A binder for this site on an ArpU family transcriptional regulator faced a problem of mixed chemistry. Greasy leucine and methionine side chains lay among polar and charged groups on a surface of helices and loops, and covering the former risked burying the latter without partners.

Target sequence: MTDINDHELKKVVAEELKLYKALRVSVKNNNELKDCEVGKVFPTVINREREKELKYKQVKRVLTEVLNDTQRLILEKKYLGNAAVNDLTIYMDMGLTKDQFYIQKKQAIRLFATALGII

Starting minibinder, 92 residues: QYKVEAYPSEDGKKRYVLLPPPNAKNENDPYVQARMDLKTGKVTAIDANGKKLPPEETRKVERAVRAVARKAGGRPVTVTATVKDGEITITV

All structures and binding effects described here were computed, and none was tested by experiment.

The starting design met the target mainly through three β-strands and a loop. It faced the target's helical residues K77, L88, T89, Y91, M92, D93 and K98 and its loop residues N86, L96 and T97. Each swap was made in the binder and compared with the best design so far, initially the starting sequence.

## Trial 1: E10L

E10L was predicted to be tolerated, with binding about unchanged. The loop glutamate had formed a salt bridge with the target's K77 but sat near the like-charged D93. Leucine kept the backbone hydrogen bond to D93 and lay against K77, V85, T89 and D93. Added packing and relief from repulsion may have offset the lost bridge. The swap was not kept.

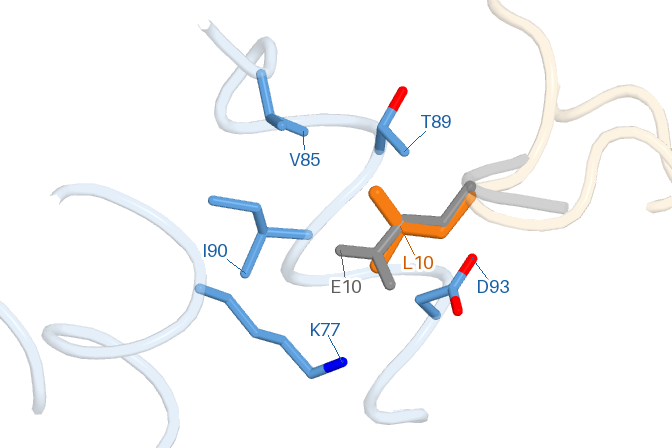
E10L near target K77, V85, T89 and D93, with the old side chain gray, the new one orange and target residues blue. In every panel, a dashed line is a polar contact in that particular model; the description keeps to bonds found in a majority of the models.

## Trial 2: E5R

E5R was predicted to bind far worse and was discarded. The glutamate, on the first strand, had only grazed the target's L88, and arginine made no lasting contact. So small a loss did not explain the result, though charge reversal may have contributed.

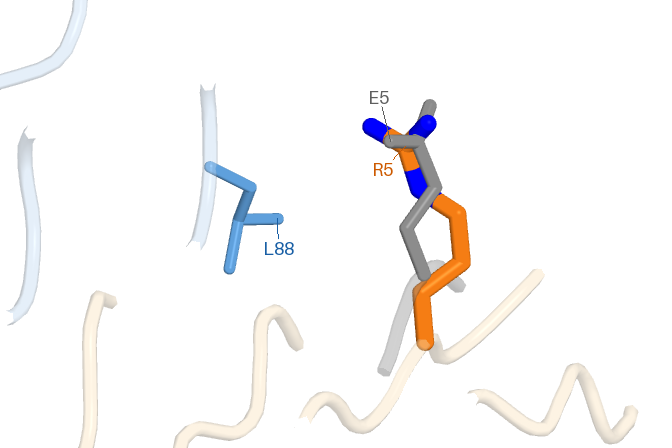
E5R beside target L88.

## Trial 3: A6Y

A6Y was predicted to diminish binding, so alanine stayed. Neither residue at this first-strand position touched the target consistently, but the binder's R35 stopped resting against the target's M92. The bulky ring may have disturbed the interface indirectly.

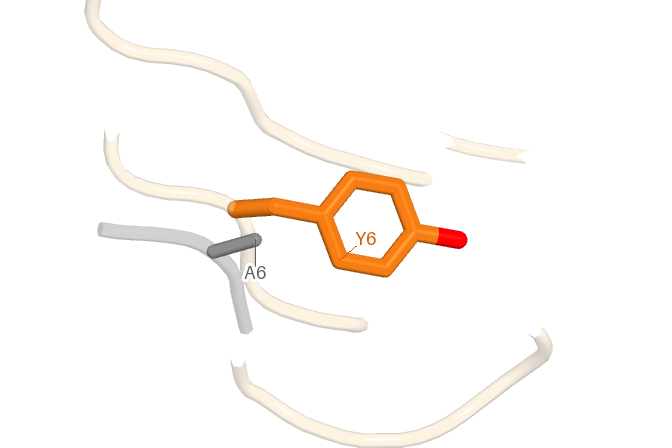
A6Y, with no target residue close enough to draw.

## Trial 4: L18F

The swap L18F was predicted to be highly damaging and was dropped. Leucine on the second strand had made a hydrophobic contact with the target's L88. The variant could not be placed reliably on the target, perhaps because a flat, rigid ring fitted poorly into leucine's space.

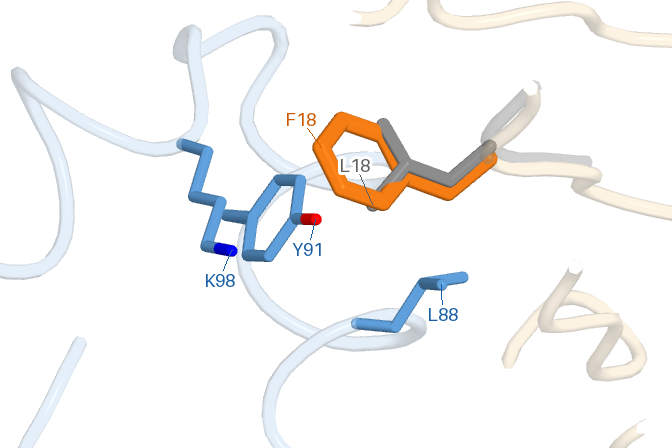
L18F among target L88, Y91 and K98.

## Trial 5: Y7R

With Y7R, predicted binding was far worse, and the swap was rejected. The first-strand tyrosine had hydrogen-bonded to the target's N86 and leaned against N86 and L88. The variant's position on the target was uncertain, but a long, charged side chain plausibly made a poor neighbor for L88.

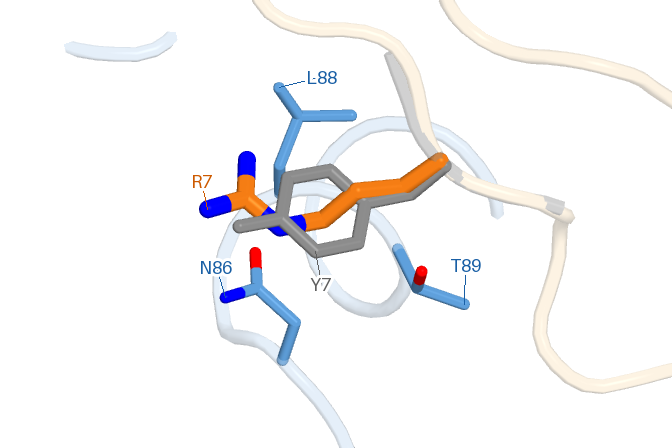
Y7R, laid onto the earlier design's pose, near target N86, L88 and T89.

## Trial 6: P8G

P8G was predicted to diminish binding sharply, and proline remained. This first-strand residue had hydrogen-bonded to the target's T89 through its backbone. Glycine has the same carbonyl, yet no dependable complex emerged. Proline's ring restricts the backbone and may have held that group in place.

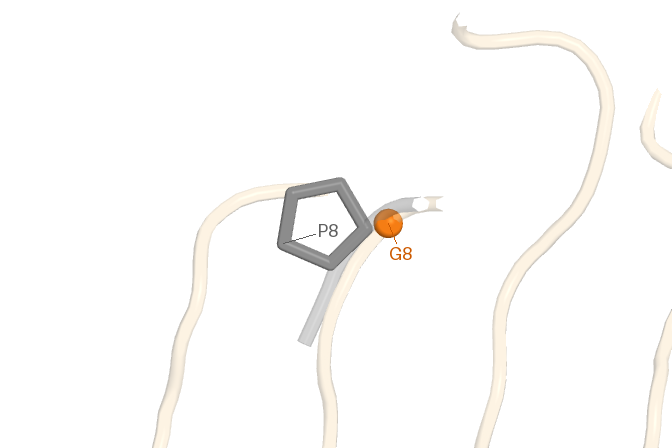
P8G, with no target residue within drawing range.

## Trial 7: E5I

E5I was predicted to bind much worse and was set aside. A hydrophobic side chain might have extended glutamate's faint contact with the target's L88, but the variant had no well-defined binding position. Both replacements removed a negative charge, which may have mattered, although the contacts did not show why.

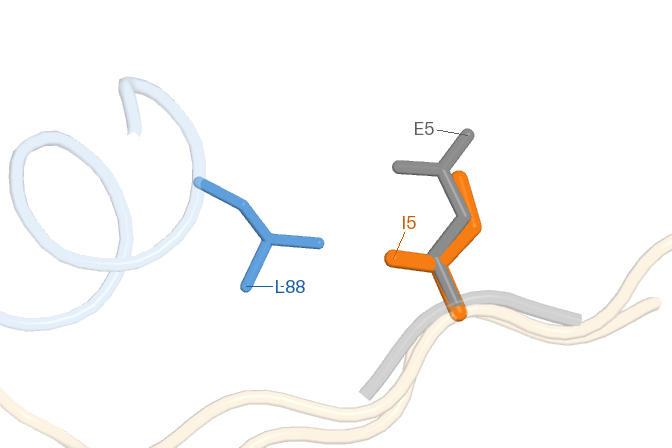
E5I, overlaid on the earlier design's pose, beside target L88.

## Trial 8: E10D

E10D was predicted to be severely damaging, so glutamate stayed. Aspartate, one methylene shorter, lost the salt bridge to the target's K77 while keeping both the backbone hydrogen bond and the like-charge encounter with D93. Read alongside E10L, this suggested that an acid here was worth its cost only if it reached K77.

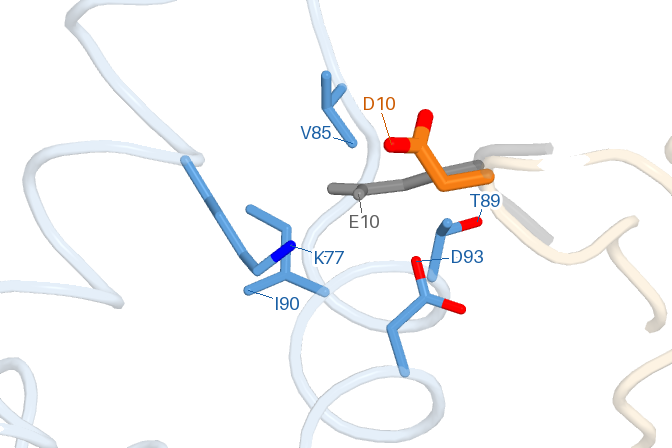
E10D near target K77, T89 and D93.

## Trial 9: Y16L

Predicted binding fell steeply with Y16L, which was not retained. From the second strand, tyrosine had spread across the target's L88, T89, M92 and D93 and hydrogen-bonded to D93. Leucine offered neither the broad ring nor the hydroxyl, a likely reason that the variant could not be positioned with confidence.

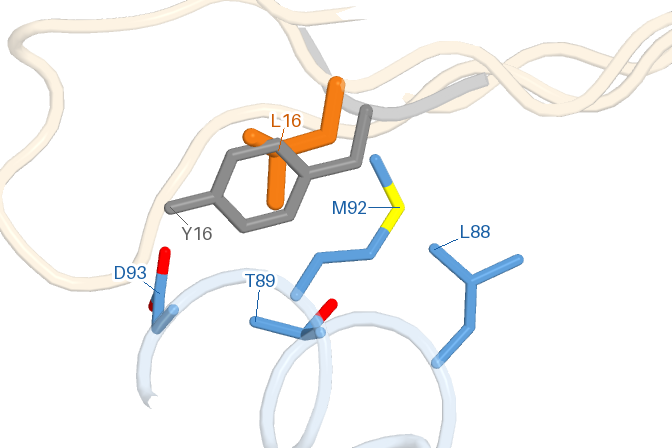
Y16L facing target L88, T89, M92 and D93.

## Trial 10: Y16F

Y16F was predicted to bind far worse and was discarded. Phenylalanine preserved the ring and removed only the hydroxyl, yet the modeled complex was again unreliable. This pointed to the hydrogen bond with the target's D93 as a key part of tyrosine's contribution.

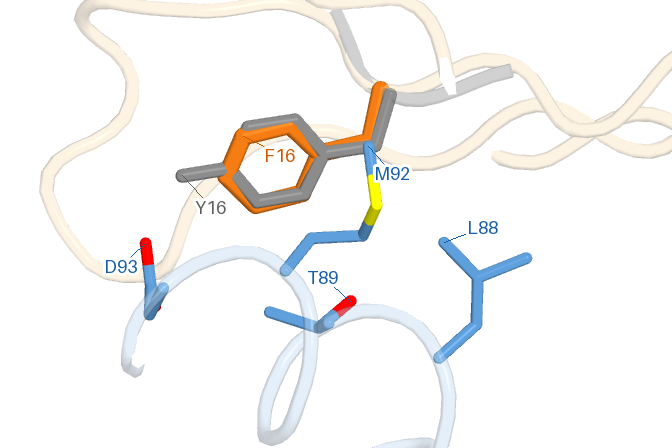
Y16F facing target L88, T89, M92 and D93.

## Trial 11: Q33I

Q33I was predicted to diminish binding greatly, and glutamine was retained. On the third strand, it had nestled against the target's Y91, M92 and T97 while hydrogen-bonding to the backbone of L96 and K98. No trustworthy arrangement was found with isoleucine, whose side chain could not have satisfied those backbone groups.

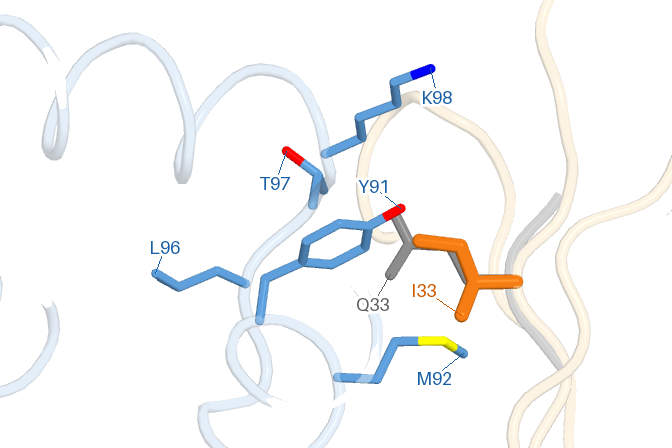
Q33I, laid onto the earlier design's pose, near target Y91, M92, L96, T97 and K98.

## Trial 12: A48Y

The swap A48Y was predicted to be very damaging and was abandoned. The loop alanine had just brushed the target's T97, and with tyrosine the binder's placement became uncertain. The ring may have distorted the loop, but the contacts offered no clear explanation.

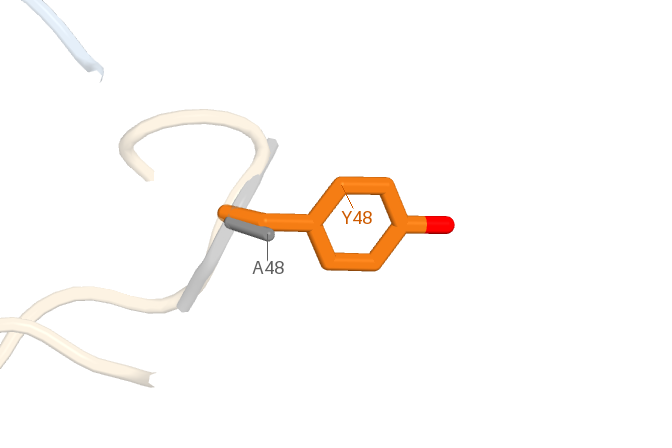
A48Y on the earlier design's pose, with no target residue near enough to draw.

## Trial 13: P8T

P8T was predicted to bind far worse, so proline stayed. Threonine generally suits β-strands, but this variant, like P8G, lacked a credible binding position. Together they suggested that proline's particular geometry supported the backbone hydrogen bond to the target's T89.

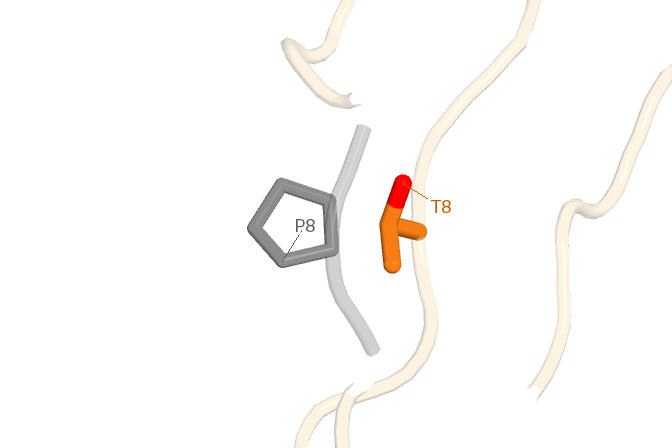
P8T, with no target residue close enough to show.

## Trial 14: Y7S

Y7S was predicted to boost binding and became the best design so far. Tyrosine's contacts with the target's N86 and L88 gave way to serine hydrogen bonds with T89, including its backbone. The binder's Y16 also lost touch with L88. A short hydroxyl side chain apparently suited T89 well enough to outweigh these losses, offering a close fit that the long arginine probably could not.

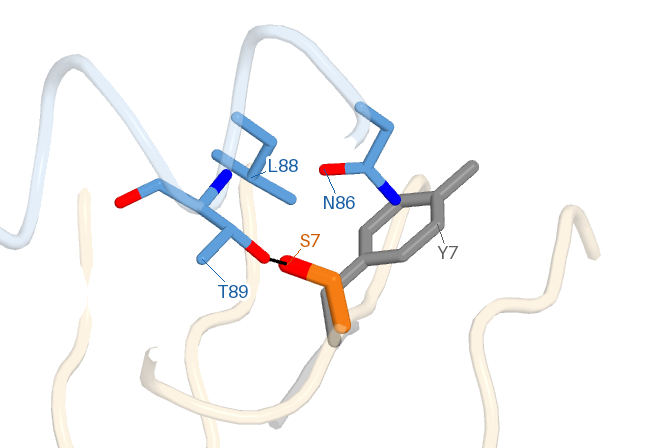
Y7S near target N86, L88 and T89.

## Trial 15: K14R

K14R, made in the design carrying Y7S, was predicted to bind worse and was not kept. The second-strand lysine had no persistent target contact, and arginine only skimmed the target's D93. Meanwhile the binder's S7 gained contact with L88 but lost its hydrogen bond to the T89 backbone, possibly an unfavorable exchange.

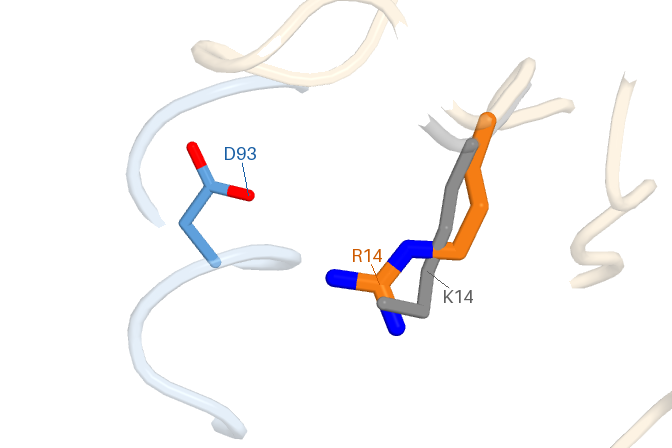
K14R beside target D93.

## Trial 16: L18W

L18W was predicted to diminish binding drastically and was rejected. In the best design so far, this leucine rested against the target's K98. Tryptophan left the complex poorly defined, consistent with a space unsuited to aromatic rings.

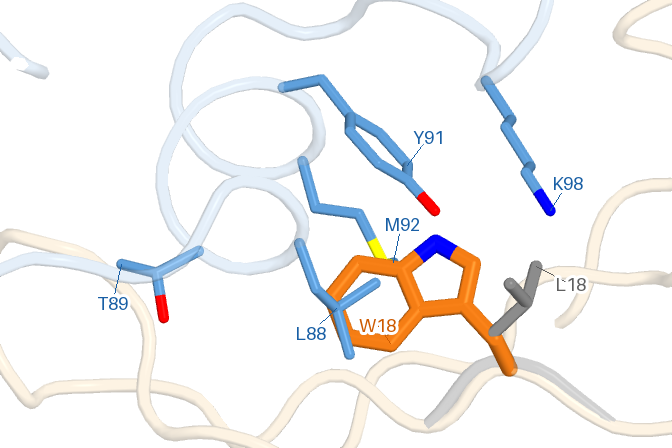
L18W, overlaid on the earlier design's pose, among target L88, Y91, M92 and K98.

## Trial 17: L18I

With L18I, the design was predicted to bind much worse, and leucine remained. Isoleucine is the same size but branches nearer the backbone, and the variant could not be reliably placed. Across all three replacements, leucine's shape beside the target's K98 and L88 seemed to matter more than hydrophobicity alone.

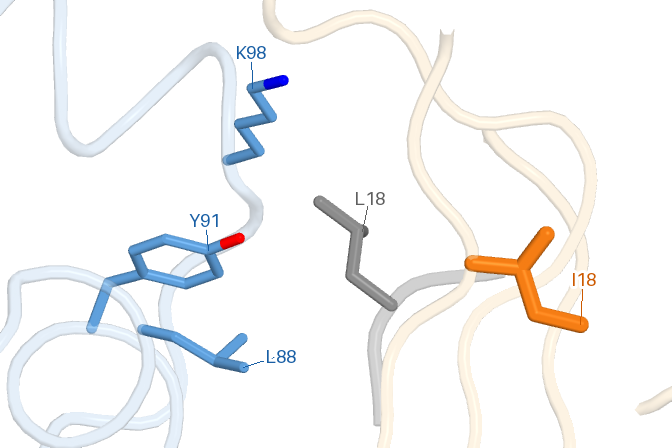
L18I, laid onto the earlier design's pose, near target L88, Y91 and K98.

## Trial 18: R35A

R35A was predicted to be advantageous and was carried forward with Y7S. The third-strand arginine had lain against the target's M92 and hydrogen-bonded to its backbone, whereas alanine hardly reached it. However, the binder's Y16 and L18 both regained contact with L88. Removing the long side chain may have let the sheet settle more closely over that leucine.

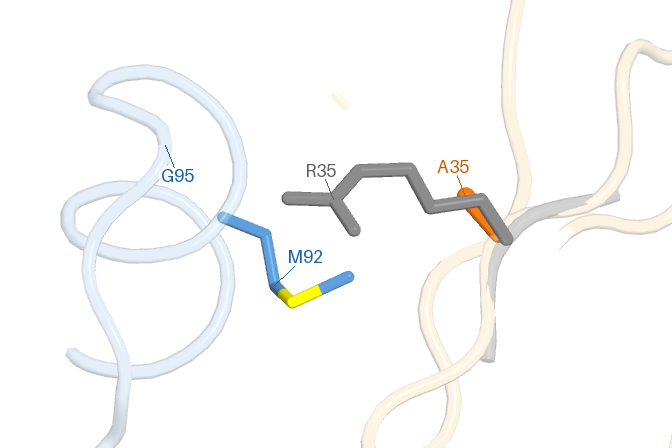
R35A near target M92 and G95.

## The resulting design

The best design overall was Y7S+R35A. It was predicted to bind far better than the starting design, and its interface was modeled with confidence. Its contacts also included the binder's E5 against the target's L88 and its P76 against N86.

Final sequence: QYKVEASPSEDGKKRYVLLPPPNAKNENDPYVQAAMDLKTGKVTAIDANGKKLPPEETRKVERAVRAVARKAGGRPVTVTATVKDGEITITV

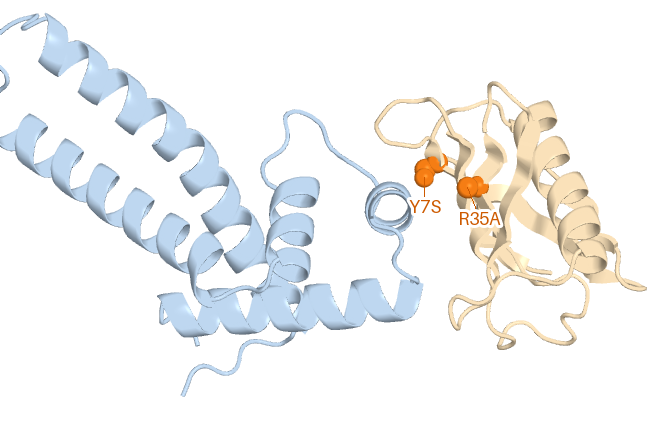
The whole final complex, with the target pale blue, the binder pale orange and the side chains that differ from the start as orange spheres.

## What this target wants from a binder

The predictions favored nonpolar cover for the target's L88 and M92, surrounded by precisely placed hydrogen bonds. On the binder, this meant tyrosine at 16, with its hydroxyl reaching the target's D93, and leucine at 18, against L88 and K98. Glutamine at 33 engaged the L96 and K98 backbone, while serine at 7 and proline at 8 engaged T89. Position 10 accepted either a glutamate that reached K77 or a leucine that packed there. Glutamate was preferred at 5, and alanine over arginine at 35.

The predictions disfavored arginine at 5, 7 and 14, isoleucine at 5, and aromatic bulk at 6, 18 and 48. They also argued against replacing P8 or removing the polar groups at 16 and 33. Even the conservative swaps E10D, Y16F and L18I carried large predicted penalties, whereas both predicted gains came from smaller side chains.